# A helical minibinder against a DUF6950 protein

A leucine projects from a helix of the target, a DUF6950 domain-containing protein from Pseudomonadota. It offers a nonpolar foothold among arginine and glutamine side chains, with a phenylalanine farther along the helix and a glycine turn and strands nearby.

Target sequence: MDDLVSDFIRRTGGDPWRWGQTDCALWPASLVAEITGRDPAAELRGTYDTAFGCRQVLLRAGGLAGLSRRLMAGFRTGETETGVAVARLEGQVLCGVLRRGRLVVKTDGGVRMTRDFTLLTGWGFD

The starting design is a helical minibinder of 82 residues: SEIDRELASWLARVEAGGLTPAELMQILVELNDSFPGMTKKQKKLAKKIIRMLFKQLKQHPDTNKKDRKFIEEVERNWERKN

This is the structural model for those sequences.
Amino acid sequence: MDDLVSDFIRRTGGDPWRWGQTDCALWPASLVAEITGRDPAAELRGTYDTAFGCRQVLLRAGGLAGLSRRLMAGFRTGETETGVAVARLEGQVLCGVLRRGRLVVKTDGGVRMTRDFTLLTGWGFD
Amino acid sequence: SEIDRELASWLARVEAGGLTPAELMQILVELNDSFPGMTKKQKKLAKKIIRMLFKQLKQHPDTNKKDRKFIEEVERNWERKN
């Protein structure tokens, strides 16, 4: 499992930021799709293409954490060192990939890694 | 506390002005996601900031008519609950 996650990060982490394709939430969802064969964010891809549009989706859904829990409803939740998460980082609630206890967050053209975050909800791969 | 620091930061940014509609929306989403974990006192401050955000979003020159209608809908639903 750790090797699959590391490979995903290496292959895709340098992709440009594109709202509605590869962004904070959709990048971790792509990992889920690769590992499980099911894209939890399929209904969201291509439905917005701006930061404002993304925020509209989140506000209609009642927030990122609630939306993520609904989309991931068929997946086991729990404390995990490797998986995907909704977390708080520097005052922002965002999605990321968990890799050996580090939160990996997509940026434009790269990723950021940290252990300094508050986990709100996490999902491991079984 | 960490939430108190974030509330102070959000308030300062909103009071200073000059935020784009996208930046205002981001703060609104962050407050909304953080709200369940707040104390009663923290929620009181958060509600103040949220109302400031609705006002600035509705009055912002870069908020087009469609997006203004969306913000008004969200505001009505939020006020009903709070």

Every gain, loss and neutral result described here is a computational estimate, as is every structure, and none is measured. Each trial makes one change to the baseline, the best design up to that point.

## Helices 2 and 4 on the target's helical face

Binder helix 2 lays M25, L28 and V29 against that leucine, target L59, while helix 4 reaches it with F70.

The first trial, F70V, ranks about level with the baseline. The phenylalanine ring spans target Q56, L59 and R60, whereas the shorter valine reaches only R60. Binder V74 picks up contacts with L59 and R60, which may compensate. Elsewhere, binder E6 leaves target G91, and binder N32 loses its hydrogen bond to the backbone of target G62. The baseline keeps F70.

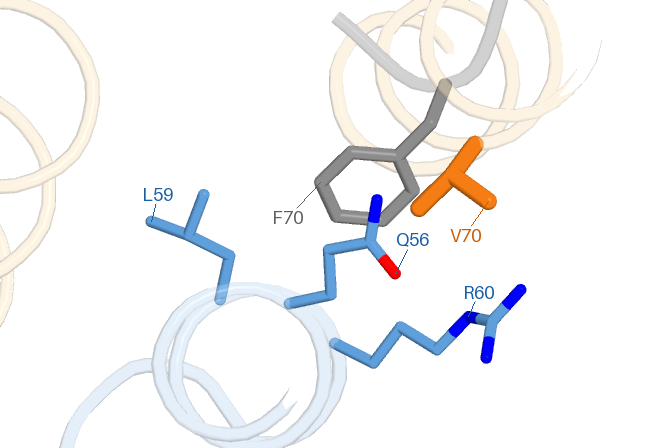
F70V beside target Q56, L59 and R60, with the old side chain in gray, the new one in orange and target residues in blue. Each close-up shows one of several predicted models, with close polar atoms joined by dashes; a bond that most other predictions lack is treated as absent in the text.

In helix 2, M25F is computed to be unfavorable. The flexible methionine lies across target F52, R55, Q56 and L59. With phenylalanine, the binder cannot be placed reliably, so there are no new contacts to inspect. A rigid ring may be unable to follow the same uneven surface. M25 stays.

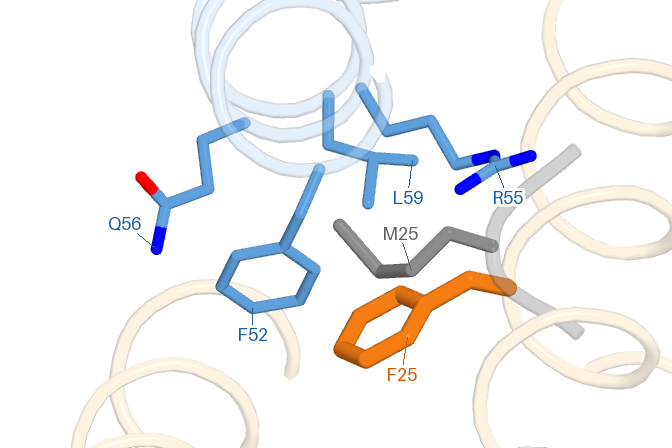
M25F with target F52, R55, Q56 and L59.

D33K ranks far lower than the baseline. The aspartate, farther along helix 2, nestles against target G63, L64 and V93 and hydrogen-bonds to the backbone of L64 and A65. Backbone NH groups exposed at the start of a helix are natural partners for a carboxylate. Lysine cannot accept their hydrogen bonds, a likely reason why the variant has no dependable docking arrangement. The change is dropped.

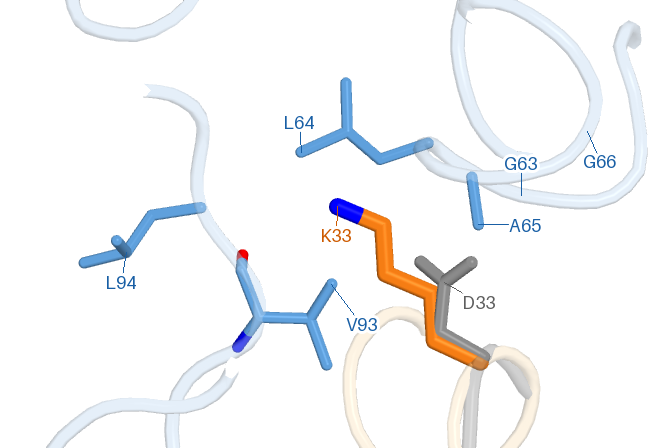
D33K, with the variant laid onto the earlier design's pose, near target G63, L64, A65, G66, V93 and L94.

Back in helix 4, F70M is predicted to be harmless but no help. Methionine covers target Q56, L59 and R60 as the ring does. Binder A22, N32 and V74 gain packing against target F52, G62 and L59, respectively, while binder E6, V29 and E30 lose theirs against target G91, R55 and Q92. These shifts may roughly cancel, and the baseline stands.

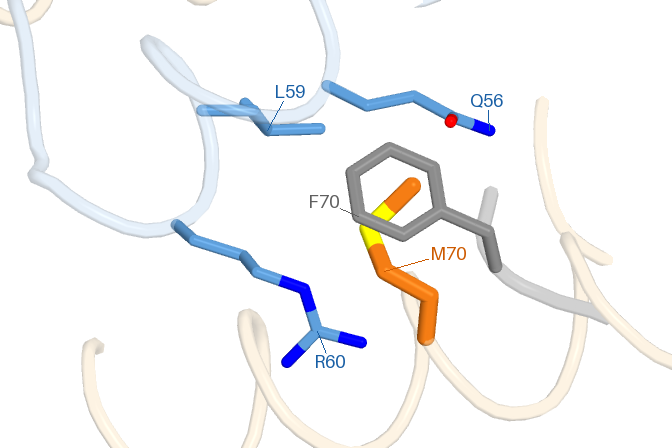
F70M against target Q56, L59 and R60.

L28F comes out far behind in the prediction. The original leucine in helix 2 rests on target L59, a simple pairing of aliphatic side chains. The variant's position on the target is uncertain, so it is only an inference that the ring is too bulky for this space. L28 is retained.

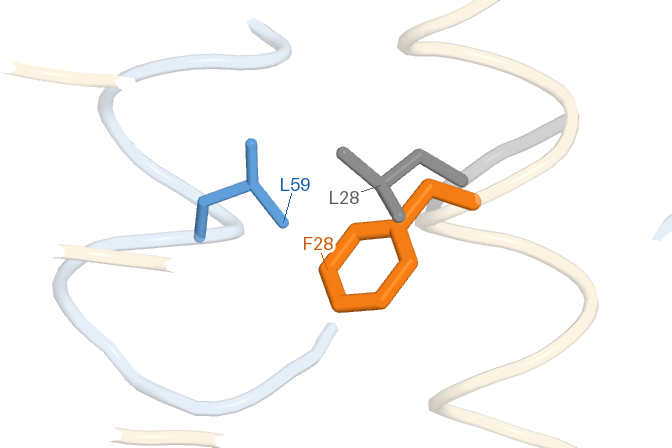
L28F next to target L59.

With F70L, the ranking hardly moves. Leucine keeps the contacts with target Q56 and R60 but gives up L59, which binder V74 now touches. Binder M25 also loses packing against target Q56, V29 against R55, and E30 against Q92. F70 remains, although the results with valine, methionine and leucine suggest that its aromatic ring is dispensable.

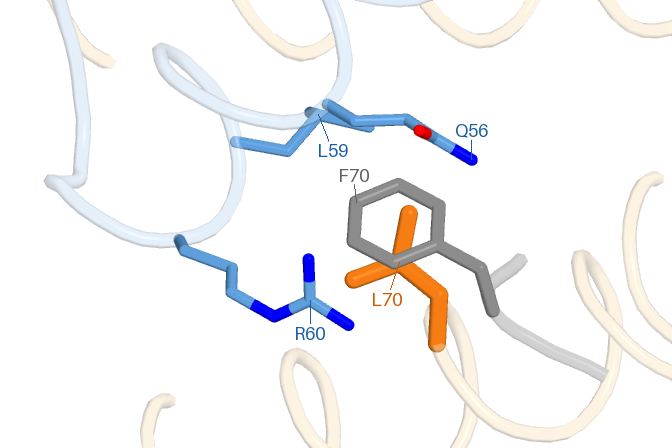
F70L alongside target Q56, L59 and R60.

## The binder's N-terminus and the loop beside target F52

E2T, in helix 1, is computed to be neutral. Glutamate only grazes target T118, and threonine makes no consistent contact with the target. There seems to be little here to lose, and the change is not carried forward.

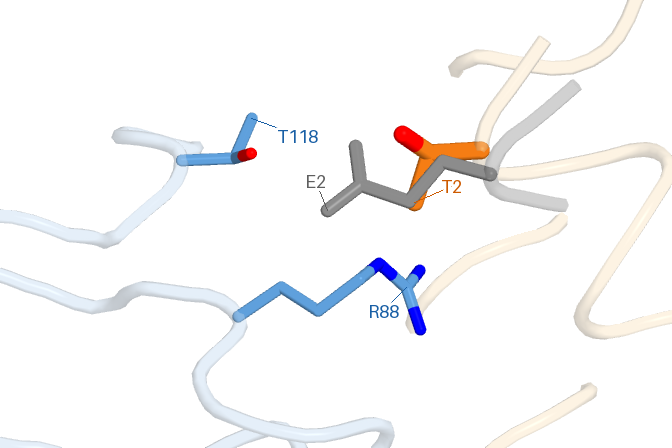
E2T with target R88 and T118.

The loop change T63M ranks higher and becomes the baseline. Threonine has no lasting contact with the target, while the longer methionine just brushes target F52. Meanwhile, the backbone of binder A22 gains a hydrogen bond to target R55. Binder V29 loses its packing against R55, binder N32 its hydrogen bond to target G62, and binder E73 its salt bridge with target R60. Methionine suits an aromatic neighbor, but so light a touch does not fully explain the gain.

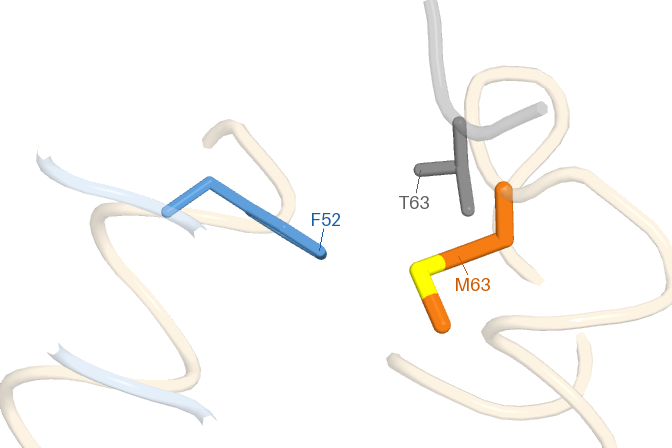
T63M near target F52.

## Helix 2 between target R55 and R88

Tried on the baseline that carries M63, L28F is predicted to be harmful. This time the ring can be seen against target L59, in place of leucine, but neighboring binder V29 loses its own contact with L59. At target R55, binder Q26 loses packing and binder A22 exchanges its hydrogen bond for packing. Binder N32 and D33 gain contacts with target G62 and A65, respectively. Both trials of this change are consistent with a larger side chain disturbing the seating of the helix, and leucine stays.

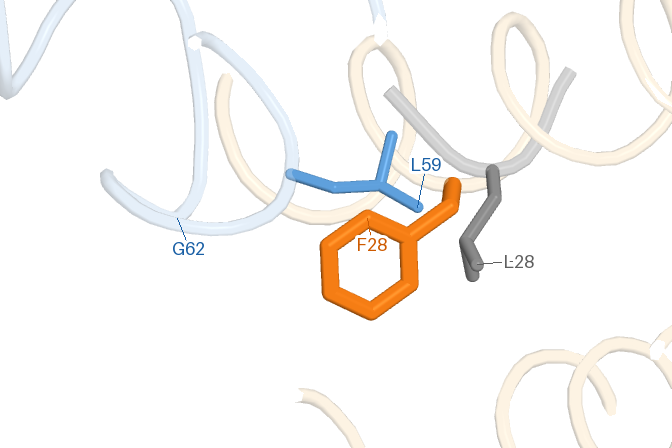
L28F with target L59 and G62.

S34L comes out ahead in the prediction. Serine hydrogen-bonds to target R88, on a strand, whereas leucine packs against it. Arginine has a hydrocarbon stem and a flat guanidinium face, so it can accept a nonpolar neighbor while its edges bond to other groups. Here binder E6 gains both packing and a salt bridge with R88, and binder E30 gains a hydrogen bond to the backbone of target V93. Together these plausibly outweigh the loss of the serine's bond and of the one between binder A22 and target R55. L34 joins M63 in the baseline.

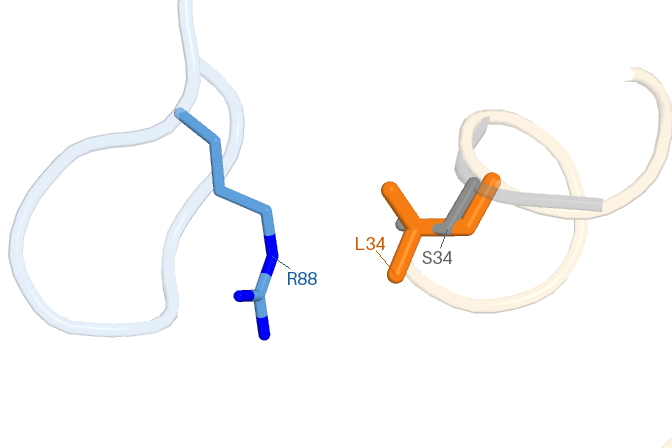
S34L beside target R88.

The next trial, V29Q, ranks lower. Valine touches both target L58 and L59, but glutamine keeps only L58. Binder Q26 also loses its hydrogen bond to target R55, and binder N32 its packing against target G62. A polar amide is probably a poor match for this pair of leucines, and V29 is kept.

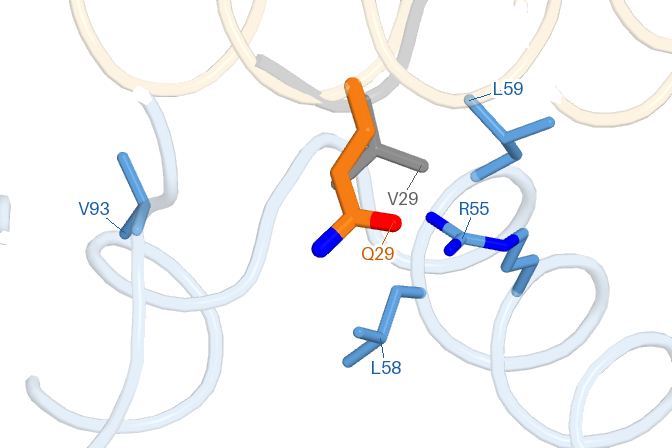
V29Q among target R55, L58, L59 and V93.

L34D is computed to be strongly unfavorable. Aspartate replaces leucine's packing against target R88 with a salt bridge, and binder E2 also comes into contact with that arginine. The contacts alone do not account for the drop. One possibility is that the carboxylate pays heavily for shedding water and crowds the negative charges of binder E6, E30 and D33. A modelled salt bridge need not be a net gain, and the baseline retains L34.

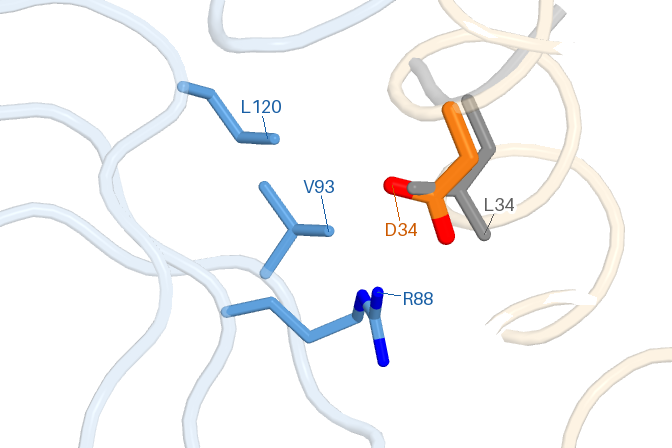
L34D with target R88, V93 and L120.

Near the start of helix 2, A22L ranks far higher. Alanine scarcely reaches target R55, whereas leucine packs against both R55 and A51. No other contacts shift, so the gain probably comes from covering nonpolar surface that a methyl group leaves open. L22 is carried forward with L34 and M63.

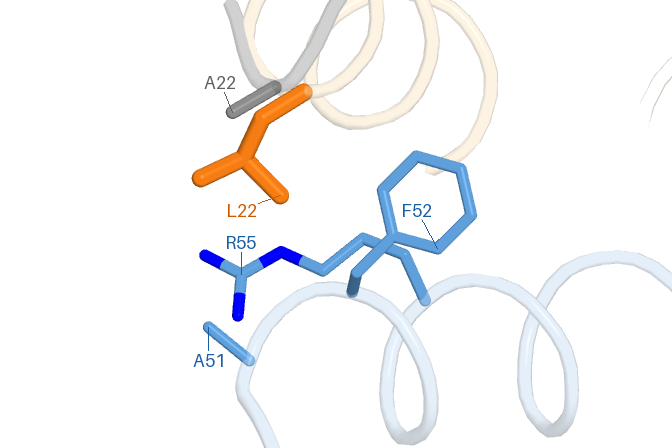
A22L beside target A51, F52 and R55.

## The target's strands and glycine turn

E6M, in helix 1, comes out even in the prediction. Methionine gives up the salt bridge to target R88 but still packs against it, and also reaches target G91. Binder L34 gains contact with target V93, while binder E30 loses its own salt bridge to R88. Added packing may offset the lost charge pairing. The baseline is unchanged.

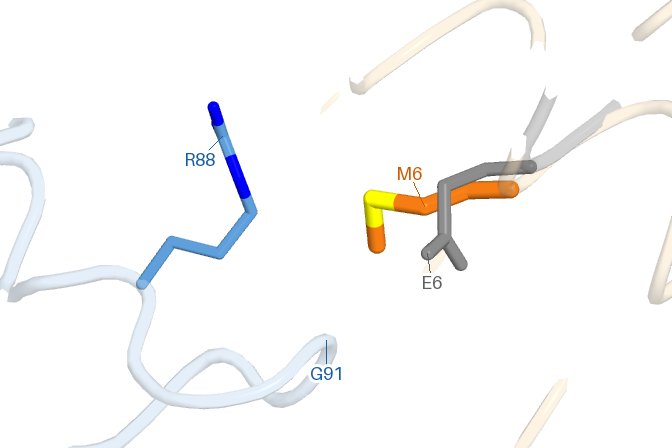
E6M with target R88 and G91.

D33R is predicted to be very harmful. The hydrogen bonds to the backbone of target L64 and A65 disappear, along with the packing against G63, L64 and V93, and the new positive charge lies close to target R88. Binder E6 and E30 lose their salt bridges to R88, and binder Q26 its hydrogen bond to target R55. New contacts from binder P21, V29 and N32 to target F52, R55 and L59 apparently cannot compensate. As with lysine, a long cation seems unable to replace a short hydrogen-bond acceptor. D33 stays.

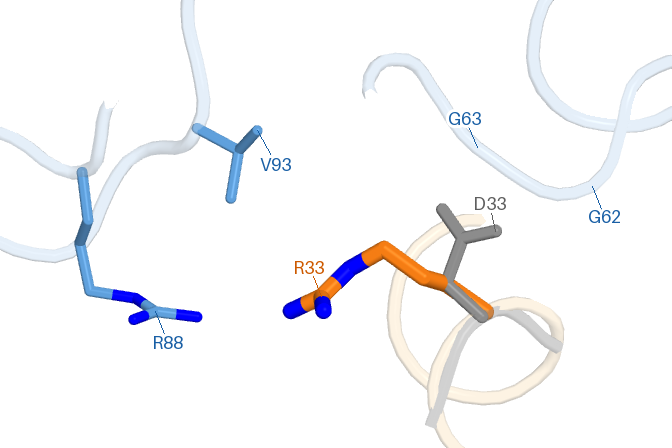
D33R, with the old binder laid onto the new pose, near target G62, G63, R88 and V93.

For E6Q, the computed effect is neutral. Glutamine hydrogen-bonds to target R88 in place of glutamate's packing and salt bridge, and binder E30 again loses its bridge to that arginine. Together with the methionine result, this suggests that position 6 does not need a charge. The baseline keeps E6.

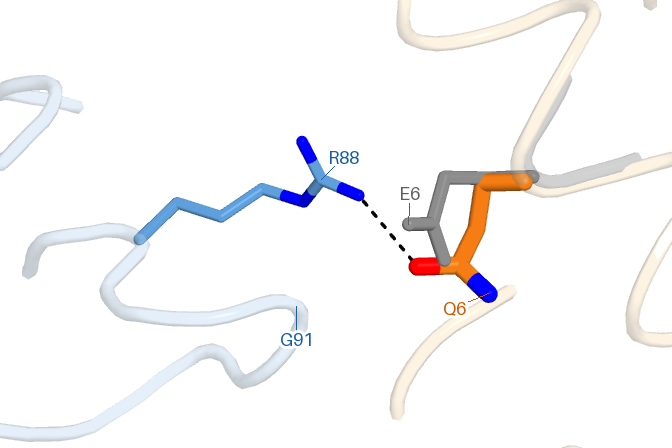
E6Q near target R88 and G91.

## Helix 4 beside target F52 and Q56

D67M ranks about the same as the baseline. Aspartate lies against target F52 and hydrogen-bonds to Q56, while methionine keeps only the F52 contact. The bond may be worth little in competition with water, or nonpolar packing may make up for it. The change is not adopted.

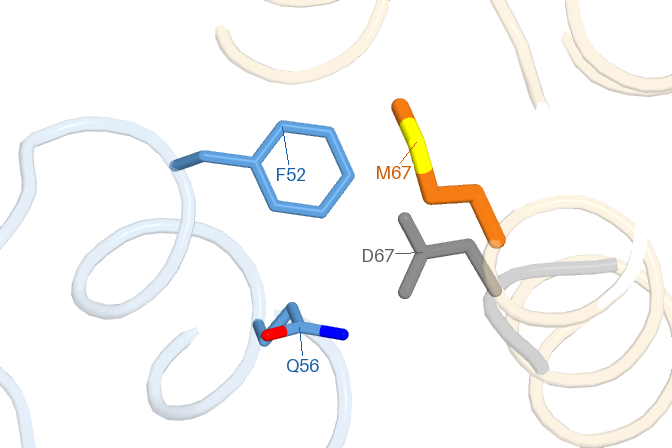
D67M with target F52 and Q56.

## The interface as a whole

The best design overall carries A22L/S34L/T63M. It ranks far higher than the starting design, and its interface is predicted with confidence.

Final sequence: SEIDRELASWLARVEAGGLTPLELMQILVELNDLFPGMTKKQKKLAKKIIRMLFKQLKQHPDMNKKDRKFIEEVERNWERKN

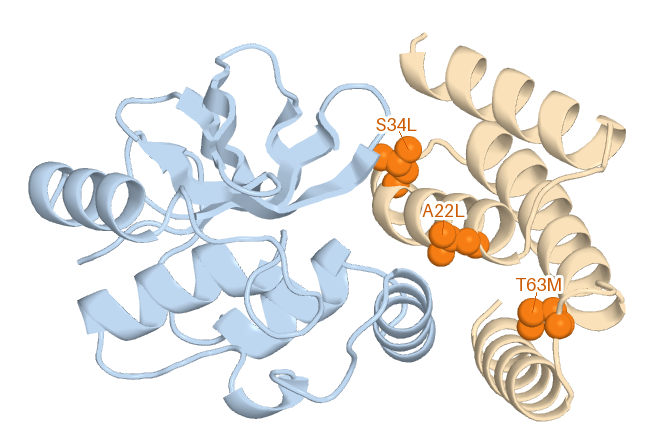
The final complex, with the target in pale blue, the binder in pale orange and the side chains changed by A22L/S34L/T63M as orange spheres.

The predictions favor a binder whose helix 2 carries the interface with a fitted, mostly aliphatic face. Leucine at 22 covers target A51 and R55, flexible methionine at 25 stretches from F52 to L59, and leucine at 28 and valine at 29 meet the patch formed by target L58 and L59. The key polar residue is aspartate at 33, which accepts hydrogen bonds from the backbone of target L64 and A65. Beside it, leucine at 34 is preferred against target R88. In the loop, methionine at 63 is also favored, and in the final model it packs against target F52.

The edges are more permissive. Position 70 accepts several nonpolar side chains, and the changes tried at 2, 6 and 67 make little computed difference. The predictions argue against phenylalanine at 25 or 28, glutamine at 29, a positive charge at 33, and aspartate at 34, even with a target arginine there to pair with it.